An antibody approaching this site on acylphosphatase from Enterobacteriaceae faced a mixed chemical problem. A helix presented a valine, a glycine and several aromatic rings, with a positively charged arginine in their midst, while a nearby strand offered both greasy side chains and hydrogen-bonding groups. Covering such a surface means shielding its nonpolar parts from water without leaving its polar atoms short of partners.

The target sequence was: MEKCVICWVYGQVQGVGFRYFTQQEAGRLGLRGYAMNLDDGSVEVVACGNDERVEKLLAWLKAARPAQRSG

The starting antibody Fv, made of heavy-chain and light-chain variable domains, was: VH: EVQLVQSGPELKKPGASVKVSCKASGYLSPADEINWVRQAPGQGLEWMGEIDVNTGKPTYADDFKGRFVFSLDTSVSTAYLQISSLKAEDTAVYYCERLAQNPNWGQGTLVTVSS VL: DIQVTQSPSSLSASVGDRVTITCITSTDIGMYLNWYQQKPGKVPKLLISGADYLQPGVPSRFSGSGSGTDFTLTISSLQPEDVATYYCLQFKDDILTFGQGTKVEIK

In silico complex, binder last:
């Protein structure tokens, strides 16, 4: 079953690196979508694809954020 | 493949201004950013900063806060680097680059500042 | 800002030699490091992204390794077309930093 999720990641996340690795991991999982900086300092992440793989990306995003930051 | 095509070489006198363009062959995605990189003759690569396509917000490396201004015109998929009060040490090749998504480099723009 | 120390600044090796270039960063950058090749008179070209991911079309003799603060680019068997200057780039946070470059020549 396919789904799309949208989430907003907070913290010091608007650098090129976070968006690069988010897109790379989504691609590895076969997901479509994007990671985009927003005016409020967050990153909007949209991911579409298989339910199980979308959940894996969401878990990865939680682990990949820099430890000293919170949103 | 999306290409970044930069404006041609510039020859300027000290004190003048220059505006280098960097046009994407497709469109600039709101998820993209444009990085600017300087390479003085015989020297290494130096990151100058970036401009975020969605927010329009520039970020400058410390050495480039002041006379260097990044801007965008998304209606023509083009980023700009403007350098004011040109000095001889501004002589360099200036590259634009994308990194976060669809990494690629522009061909570079030689700016020569000579009296 | 995160400092990047690239070594050596230059090297000369024979065709077929194994070449190793290193970048050391002042703070832990995870795997947020790219390697670029710039041949004389050409624009830089991305070789390896994210420390170890070889870009499409790049010969398999190129490899990248490391994480944290210590990173290595290896050319397993140097070829004449590998004459270039190599740069690493850290992209962990909002300020990016190139290494000083390593000029590779054939002796």
């Amino acid at each position: 079953m396919e789904k799309c999720v949208i989430c907003w990641v907070y913290g010091q996340v608007q650098g090129v690196g976070f968006r690069y690795f988010t897109q790379q991991e989504a691609g590895r999982l076969g997901l479509r979508g994007y990671a985009m900086n927003l005016d409020d300092g967050s990153v909007e992440v949209v991911a579409c694809g298989n339910d199980e793989r979308v959940e894996k990306l969401l878990a990865w995003l939680k682990a990949a954020r820099p430890a000293q930051r919170s949103g | 493949e999306v290409q970044l095509v930069q404006s041609g070489p510039e020859l300027k006198k000290p004190g003048a201004s220059v505006k280098v363009s960097c046009k994407a062959s497709g469109y600039l995605s709101p998820a993209d950013e444009i990085n600017w990189v300087r390479q003085a003759p015989g020297q290494g690569l130096e990151w100058m900063g970036e401009i975020d396509v969605n927010t329009g917000k520039p970020t400058y490396a410390d050495d480039f806060k002041g006379r260097f201004v990044f801007s965008l015109d998304t209606s023509v998929s083009t980023a700009y680097l403007q350098i004011s009060s040109l000095k001889a040490e501004d002589t360099a090749v200036y590259y634009c680059e994308r990194l976060a998504q669809n990494p690629n480099w522009g061909q570079g723009t030689l700016v020569t500042v000579s009296s | 800002d995160i400092q990047v120390t690239q070594s050596p600044s230059s090297l000369s090796a024979s065709v077929g030699d194994r070449v190793t270039i290193t970048c050391i960063t002042s703070t832990d950058i995870g795997m947020y490091l790219n390697w670029y090749q710039q041949k004389p008179g050409k624009v830089p070209k991305l070789l390896i992204s994210g420390a170890d991911y070889l870009q499409p079309g790049v010969p398999s003799r190129f490899s990248g390794s490391g994480s944290g603060t210590d990173f290595t680019l290896t050319i397993s068997s140097l070829q004449p077309e590998d004459v270039a200057t190599y740069y690493c780039l850290q992209f962990k946070d909002d300020i990016l930093t190139f290494g000083q470059g390593t000029k590779v020549e054939i002796k």

All structures and effects described here were computed, by predicting each complex and scoring its interface, and none was measured. Residues are numbered sequentially along each chain, without an antibody numbering scheme, and those with no heavy-chain or light-chain label belong to the target. Each mutant was built from and compared with the current lead, initially the starting design.

The first mutant combined heavy-chain Asp52Gly with light-chain Tyr53Asp and Phe91Val. The aspartate had hydrogen-bonded to Asn37, the tyrosine had grazed Gln24, and the phenylalanine had rested against Val16, Gly17, Tyr20 and Phe21. This combination was predicted to bind far more weakly. No reliable pose emerged, although giving up a hydrogen bond and a broad nonpolar contact together was a plausible cause.

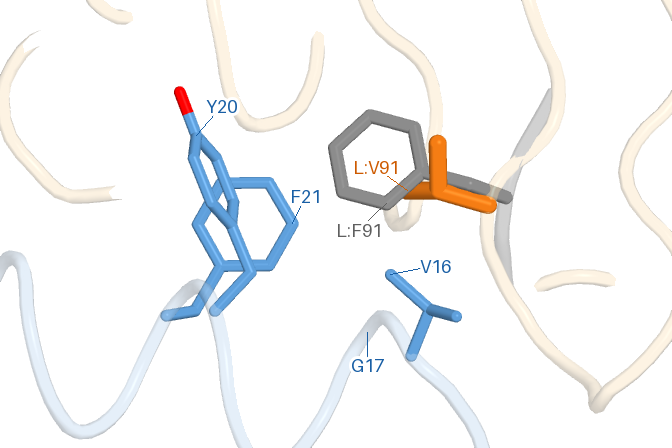
Light-chain Phe91Val is shown with Val16, Gly17, Tyr20 and Phe21, with the old side chain in gray, the new one in orange and target residues in blue. Dashes in these pictures mark polar contacts in a single prediction; the description keeps to bonds found in a majority of the models.

Next came heavy-chain Glu33Lys and Ala100Leu with light-chain Phe91Trp. The glutamate had formed a salt bridge with Arg19 and touched Val16, the alanine had leaned on Arg19, and the phenylalanine had covered the helix. The mutations were computed to be strongly unfavorable, and the antibody could not be placed with confidence. Lysine may have repelled Arg19, but crowding by the two larger side chains was also possible.

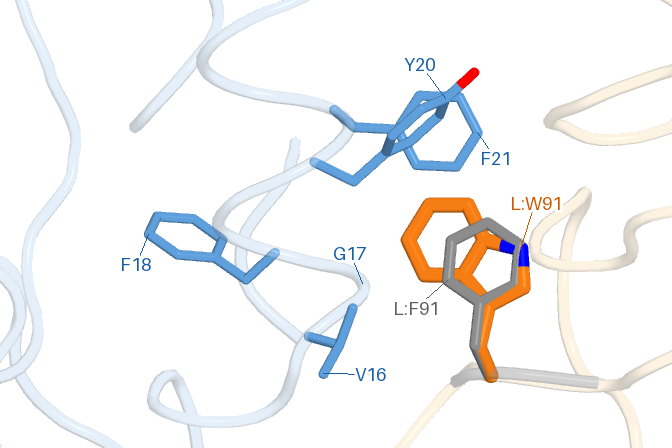
Light-chain Phe91Trp is overlaid on the earlier pose, beside Val16, Gly17, Tyr20 and Phe21.

Heavy-chain Pro30Met and Ala100Ser were then paired with light-chain Tyr32Met. The proline had contacted Met36, the alanine Arg19, and the tyrosine both Gly17 and Phe21. By the score, this mutant was far inferior. It gave no dependable structure from which to apportion the blame.

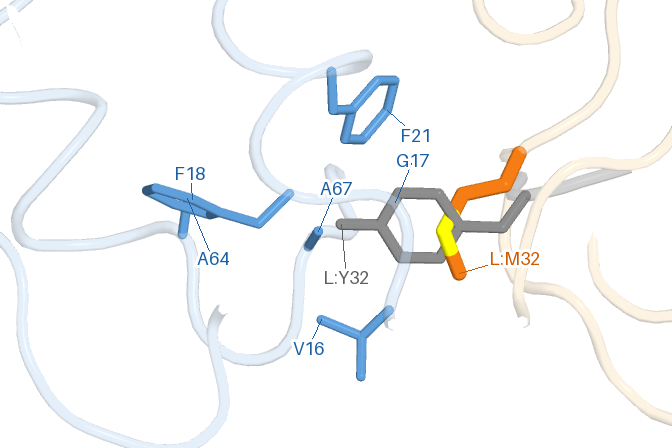
Light-chain Tyr32Met appears with Gly17, Phe18, Phe21 and Ala64.

Light-chain Tyr32Met was also tried alone, replacing the ring that lay against Gly17 and Phe21. It was predicted to impair binding. Methionine retained only Phe21, and the pose shifted, creating a salt bridge from light-chain Asp52 to Arg28 but pulling heavy-chain Thr55 off Asn37 and Leu38. Glycine leaves the backbone exposed, and a flat ring probably covered that spot better than a flexible chain.

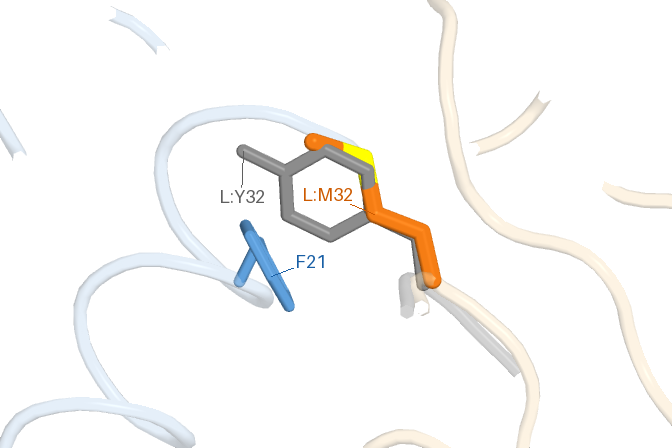
Light-chain Tyr32Met is shown near Phe21, with the old binder overlaid on the new pose.

Heavy-chain Gln101Thr shortened a residue that had touched and hydrogen-bonded to Gln23. Predicted binding was essentially unchanged, and the mutation was not kept. Threonine preserved the contact without the hydrogen bond, suggesting that this bond was worth little, perhaps because water could serve Gln23 equally well.

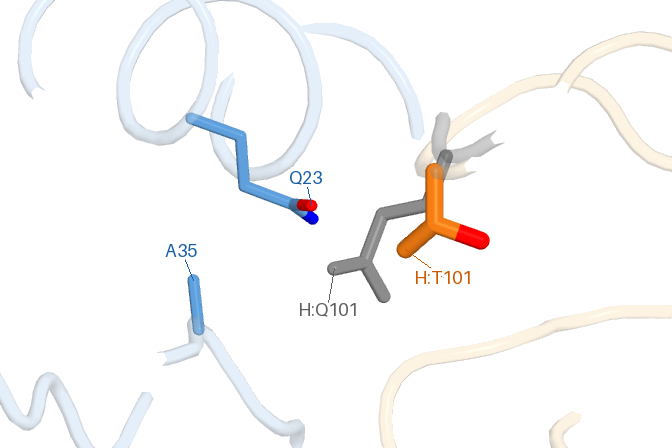
Heavy-chain Gln101Thr is drawn with Gln23 and Ala35.

Another mutant carried heavy-chain Glu33Tyr and Ala100Val plus light-chain Gly50Gln. The glutamate and alanine had both engaged Arg19, while the glycine had only brushed Tyr20 and Phe21. Together they were predicted to destabilize the complex severely. The pose was uncertain, but all three substitutions added bulk and one removed the charge paired with Arg19, either of which could have hurt.

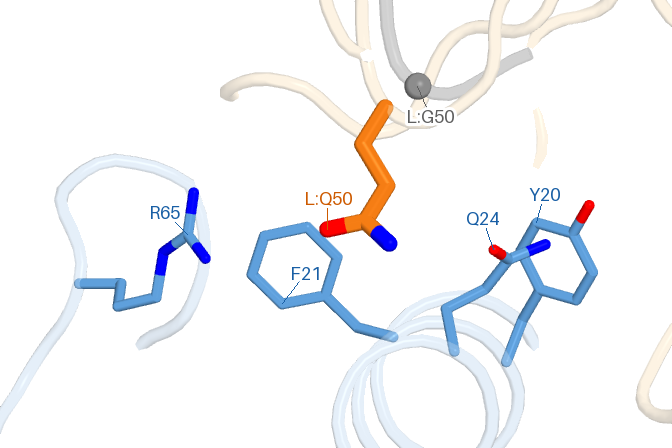
Light-chain Gly50Gln appears with Tyr20, Phe21, Gln24 and Arg65.

Heavy-chain Gln101Lys, together with light-chain Tyr32Ile and Phe91Met, replaced the partner of Gln23 and both rings lying over Gly17 and Phe21. The result was computed to be unfavorable. Lysine left Gln23, isoleucine held only Phe21, and methionine kept the phenylalanine's contacts except Val16. Gains elsewhere, including a salt bridge from heavy-chain Asp52 to Arg19, apparently did not compensate. The loss of the ring at light-chain position 32 was again a suspect.

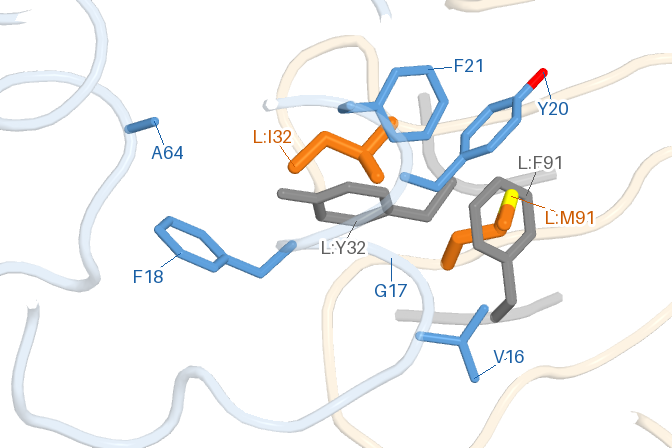
Light-chain Phe91Met and Tyr32Ile are shown with Val16, Gly17, Tyr20 and Phe21.

The single mutation heavy-chain Glu33Ser changed the residue that touched Val16 and paired with Arg19. This mutant was predicted to bind more weakly. In a shifted pose, serine still hydrogen-bonded to Arg19 but no longer reached Val16. A short, neutral side chain seemed a poor substitute for one offering both charge and packing.

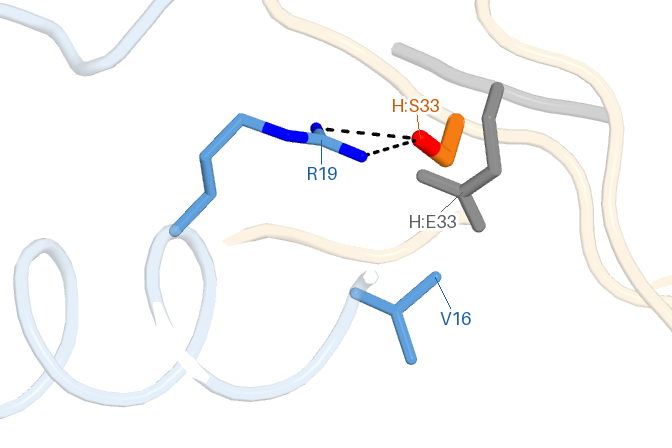
Heavy-chain Glu33Ser is drawn beside Val16 and Arg19.

Heavy-chain Glu33Asp shortened the same partner of Val16 and Arg19 by one methylene while retaining its charge. It was inferior by the score. The salt bridge survived, but the residue lost Val16, which light-chain Leu96 now touched. Charge alone thus appeared insufficient, and glutamate's length probably let it serve both target residues at once.

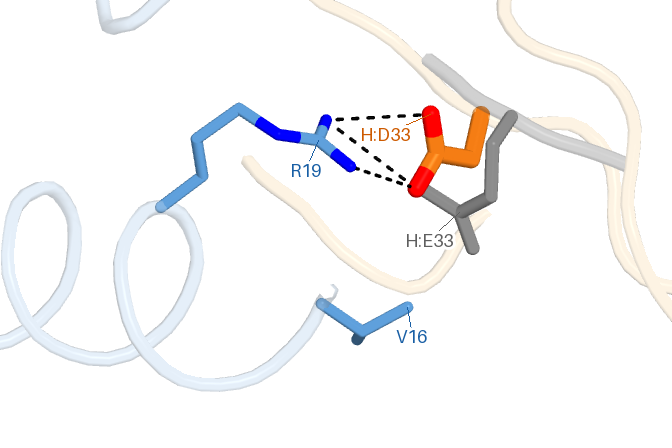
Heavy-chain Glu33Asp is drawn beside Val16 and Arg19.

Light-chain Met31Ser, Tyr32Trp and Phe91Leu came next. The methionine had skimmed Phe21, the tyrosine had covered Gly17 and Phe21, and the phenylalanine had contacted those two plus Val16 and Tyr20. The trio was predicted to improve binding, and this mutant became the current lead. Tryptophan extended the ring contacts to Phe18, leucine gave up only Val16, and serine remained peripheral. As the pose shifted, heavy-chain Glu50 met Val16, heavy-chain Leu99 met Tyr20, and heavy-chain Asp52 formed a salt bridge with Arg19. Those same gains had appeared in the unfavorable mutant containing light-chain Tyr32Ile, which made the larger ring an attractive explanation, though no mutant isolated it.

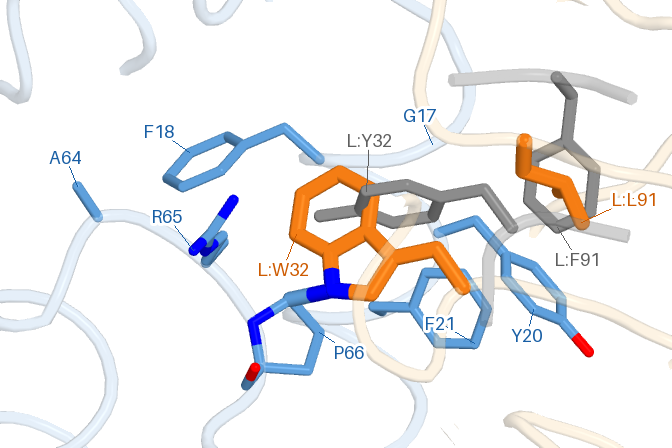
Light-chain Tyr32Trp and Phe91Leu appear with Gly17, Phe18, Tyr20 and Phe21.

On this background, heavy-chain Asn54Asp and Ala100Leu were combined with light-chain Ser49Asn. The asparagine had touched Met36 and hydrogen-bonded to the Asn37 backbone, the alanine no longer had a steady partner, and the serine, a framework residue, had hydrogen-bonded to Tyr20 and Gln24. Predicted binding fell sharply. No trustworthy pose was available, so disruption of either polar site remained conjecture.

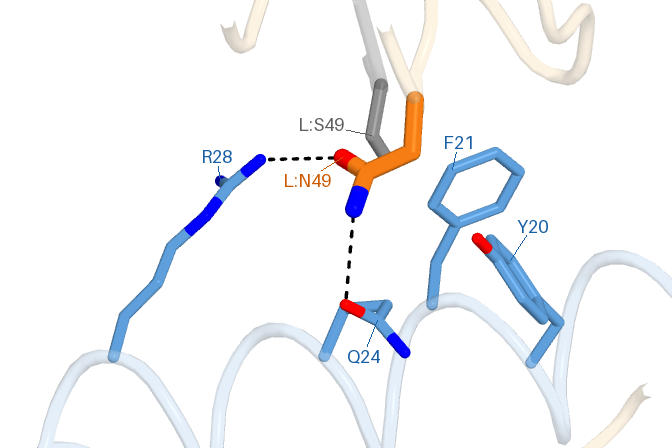
Light-chain Ser49Asn is shown with Tyr20, Phe21, Gln24 and Arg28.

Light-chain Ser49Ile, Tyr53Trp and Asp94Ser altered that same serine and two marginal residues, the tyrosine near Gln24 and Arg28 and the aspartate near Gly15. The set was computed to be highly unfavorable. In a displaced pose, isoleucine touched Gln24 but made neither hydrogen bond, tryptophan lay against Arg28, and the new serine hardly reached Gly15. The added packing probably could not repay the lost polar bonds.

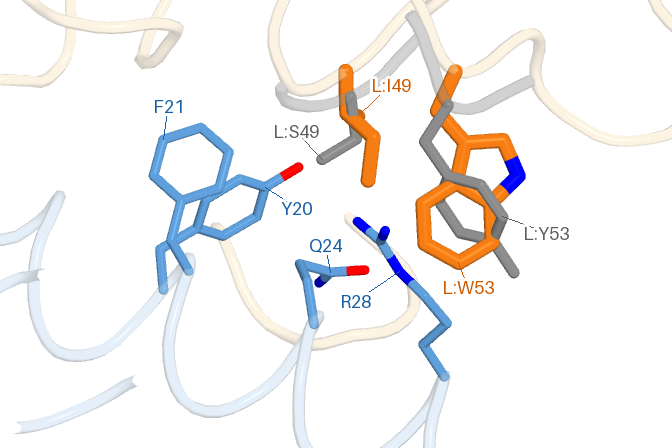
Light-chain Ser49Ile and Tyr53Trp are drawn with Tyr20, Phe21, Gln24 and Arg28.

Light-chain Ser49Arg then changed only the partner of Tyr20 and Gln24. It was predicted to destabilize the complex greatly, leaving no well-defined pose. Every replacement tried here, whether polar, greasy or charged, was larger than serine, so limited room was a reasonable inference.

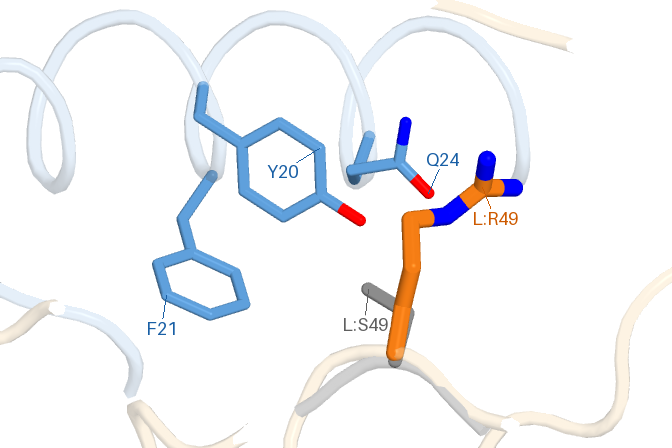
Light-chain Ser49Arg is overlaid on the earlier pose, near Tyr20, Phe21 and Gln24.

Heavy-chain Asn54Gly was tested with light-chain Ser31Asn and Trp32Tyr. The original asparagine had engaged Met36 and Asn37, the serine had grazed Phe21, and the tryptophan had spanned Gly17, Phe18 and Phe21. This mutant was markedly inferior by the score, and its placement was unreliable. Since tyrosine had supported a defined pose in the starting design, the smaller ring may not have been the whole explanation.

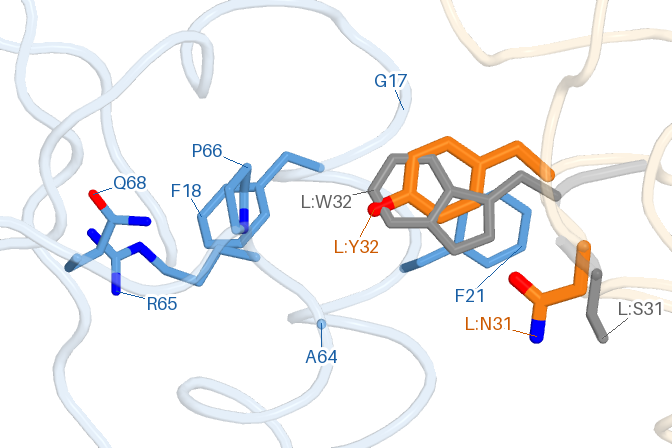
Light-chain Trp32Tyr and Ser31Asn appear with Gly17, Phe18, Phe21 and Ala64.

Heavy-chain Asn54Asp, by itself, exchanged the amide beside Met36 and the Asn37 backbone for a carboxylate of similar shape. It was predicted to impair binding severely, and no credible pose resulted. Asparagine can donate a hydrogen bond to a backbone carbonyl whereas charged aspartate cannot, and nearby Asp39 might also have repelled it. This mutation alone could have accounted for the earlier triple mutant that contained it.

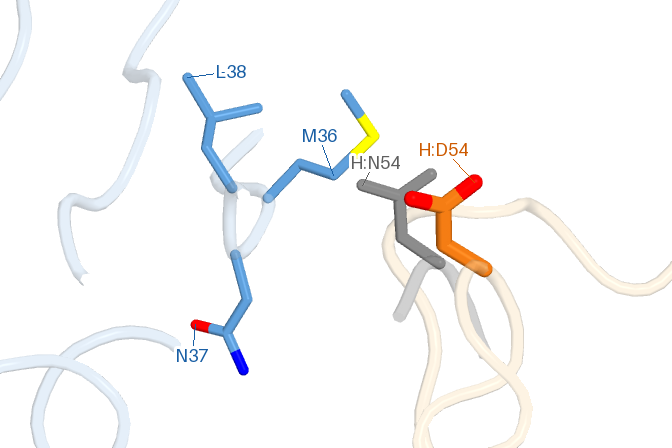
Heavy-chain Asn54Asp is shown with Met36, Asn37 and Leu38.

Light-chain Lys92Arg swapped one positive residue for another at a position with no consistent target contact. The mutant was predicted to bind more tightly and became the current lead. Arginine hydrogen-bonded to the backbone of Ala64, and light-chain Trp32 now touched Ala64 too. The broad guanidinium group, rich in hydrogen-bond donors, probably met the backbone in a way lysine had not.

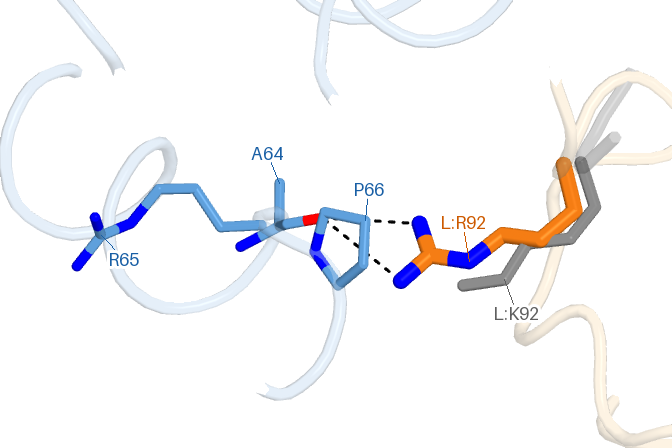
Light-chain Lys92Arg is drawn with Ala64, Arg65 and Pro66.

Heavy-chain Ala31Thr, Glu33Leu and Leu99Ile followed. The alanine's backbone had hydrogen-bonded to Arg19, the glutamate had engaged Arg19 and Val16, and the leucine had contacted Val16 and Tyr20. These mutations were computed to be very unfavorable and were discarded. Threonine kept the backbone bond and added Tyr34 and Met36, while isoleucine retained both partners. The new leucine, however, lay against Val16 and Arg19 without a salt bridge, and Tyr20 lost its hydrogen bonds to light-chain Asn34 and Ser49. The polar losses likely outweighed the extra packing.

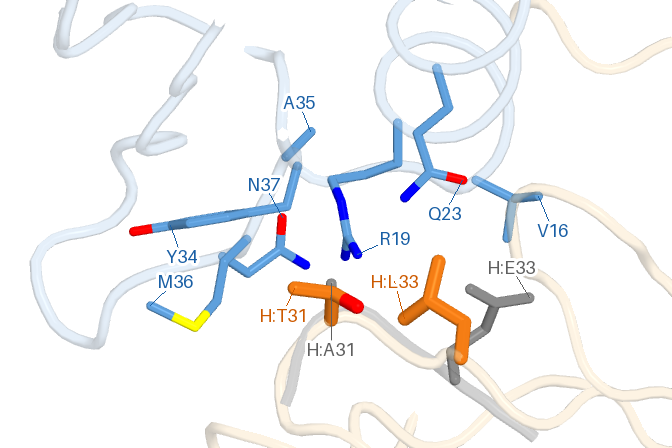
Heavy-chain Ala31Thr and Glu33Leu appear with Val16, Arg19, Tyr34 and Met36.

The best design overall therefore carried light-chain Met31Ser, Tyr32Trp, Phe91Leu and Lys92Arg, with the heavy chain unchanged. It was far superior to the start by the score, although its interface was predicted with only moderate confidence.

Its sequence was: VH: EVQLVQSGPELKKPGASVKVSCKASGYLSPADEINWVRQAPGQGLEWMGEIDVNTGKPTYADDFKGRFVFSLDTSVSTAYLQISSLKAEDTAVYYCERLAQNPNWGQGTLVTVSS VL: DIQVTQSPSSLSASVGDRVTITCITSTDIGSWLNWYQQKPGKVPKLLISGADYLQPGVPSRFSGSGSGTDFTLTISSLQPEDVATYYCLQLRDDILTFGQGTKVEIK

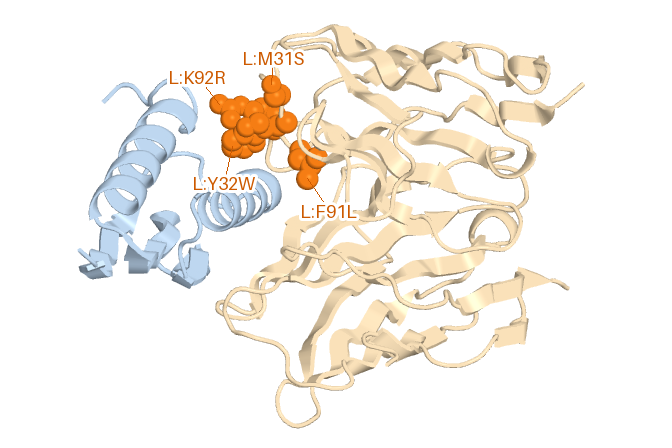
The final complex is shown with the target in pale blue, the binder in pale orange and the side chains that differ from the start as orange spheres.

For this target, the predictions favored broad nonpolar cover of the helix, bordered by closely matched polar groups. In the light chain, that meant a large aromatic ring at position 32 over Gly17, Phe18 and Phe21, accompanied by leucine at 91, a small serine at 49 bonding to Tyr20, and arginine at 92 reaching the Ala64 backbone. In the heavy chain, it meant glutamate at 33 and aspartate at 52 to pair with Arg19, neutral asparagine at 54 for the Asn37 backbone, and leucine at 99 against Val16 and Tyr20, while position 101 tolerated threonine.

The predictions argued against shortening or neutralizing heavy-chain Glu33, putting an acid at heavy-chain 54, enlarging light-chain Ser49, or removing the ring at light-chain 32. They favored extending the contact surface while keeping Arg19, Tyr20 and Asn37 supplied with polar partners.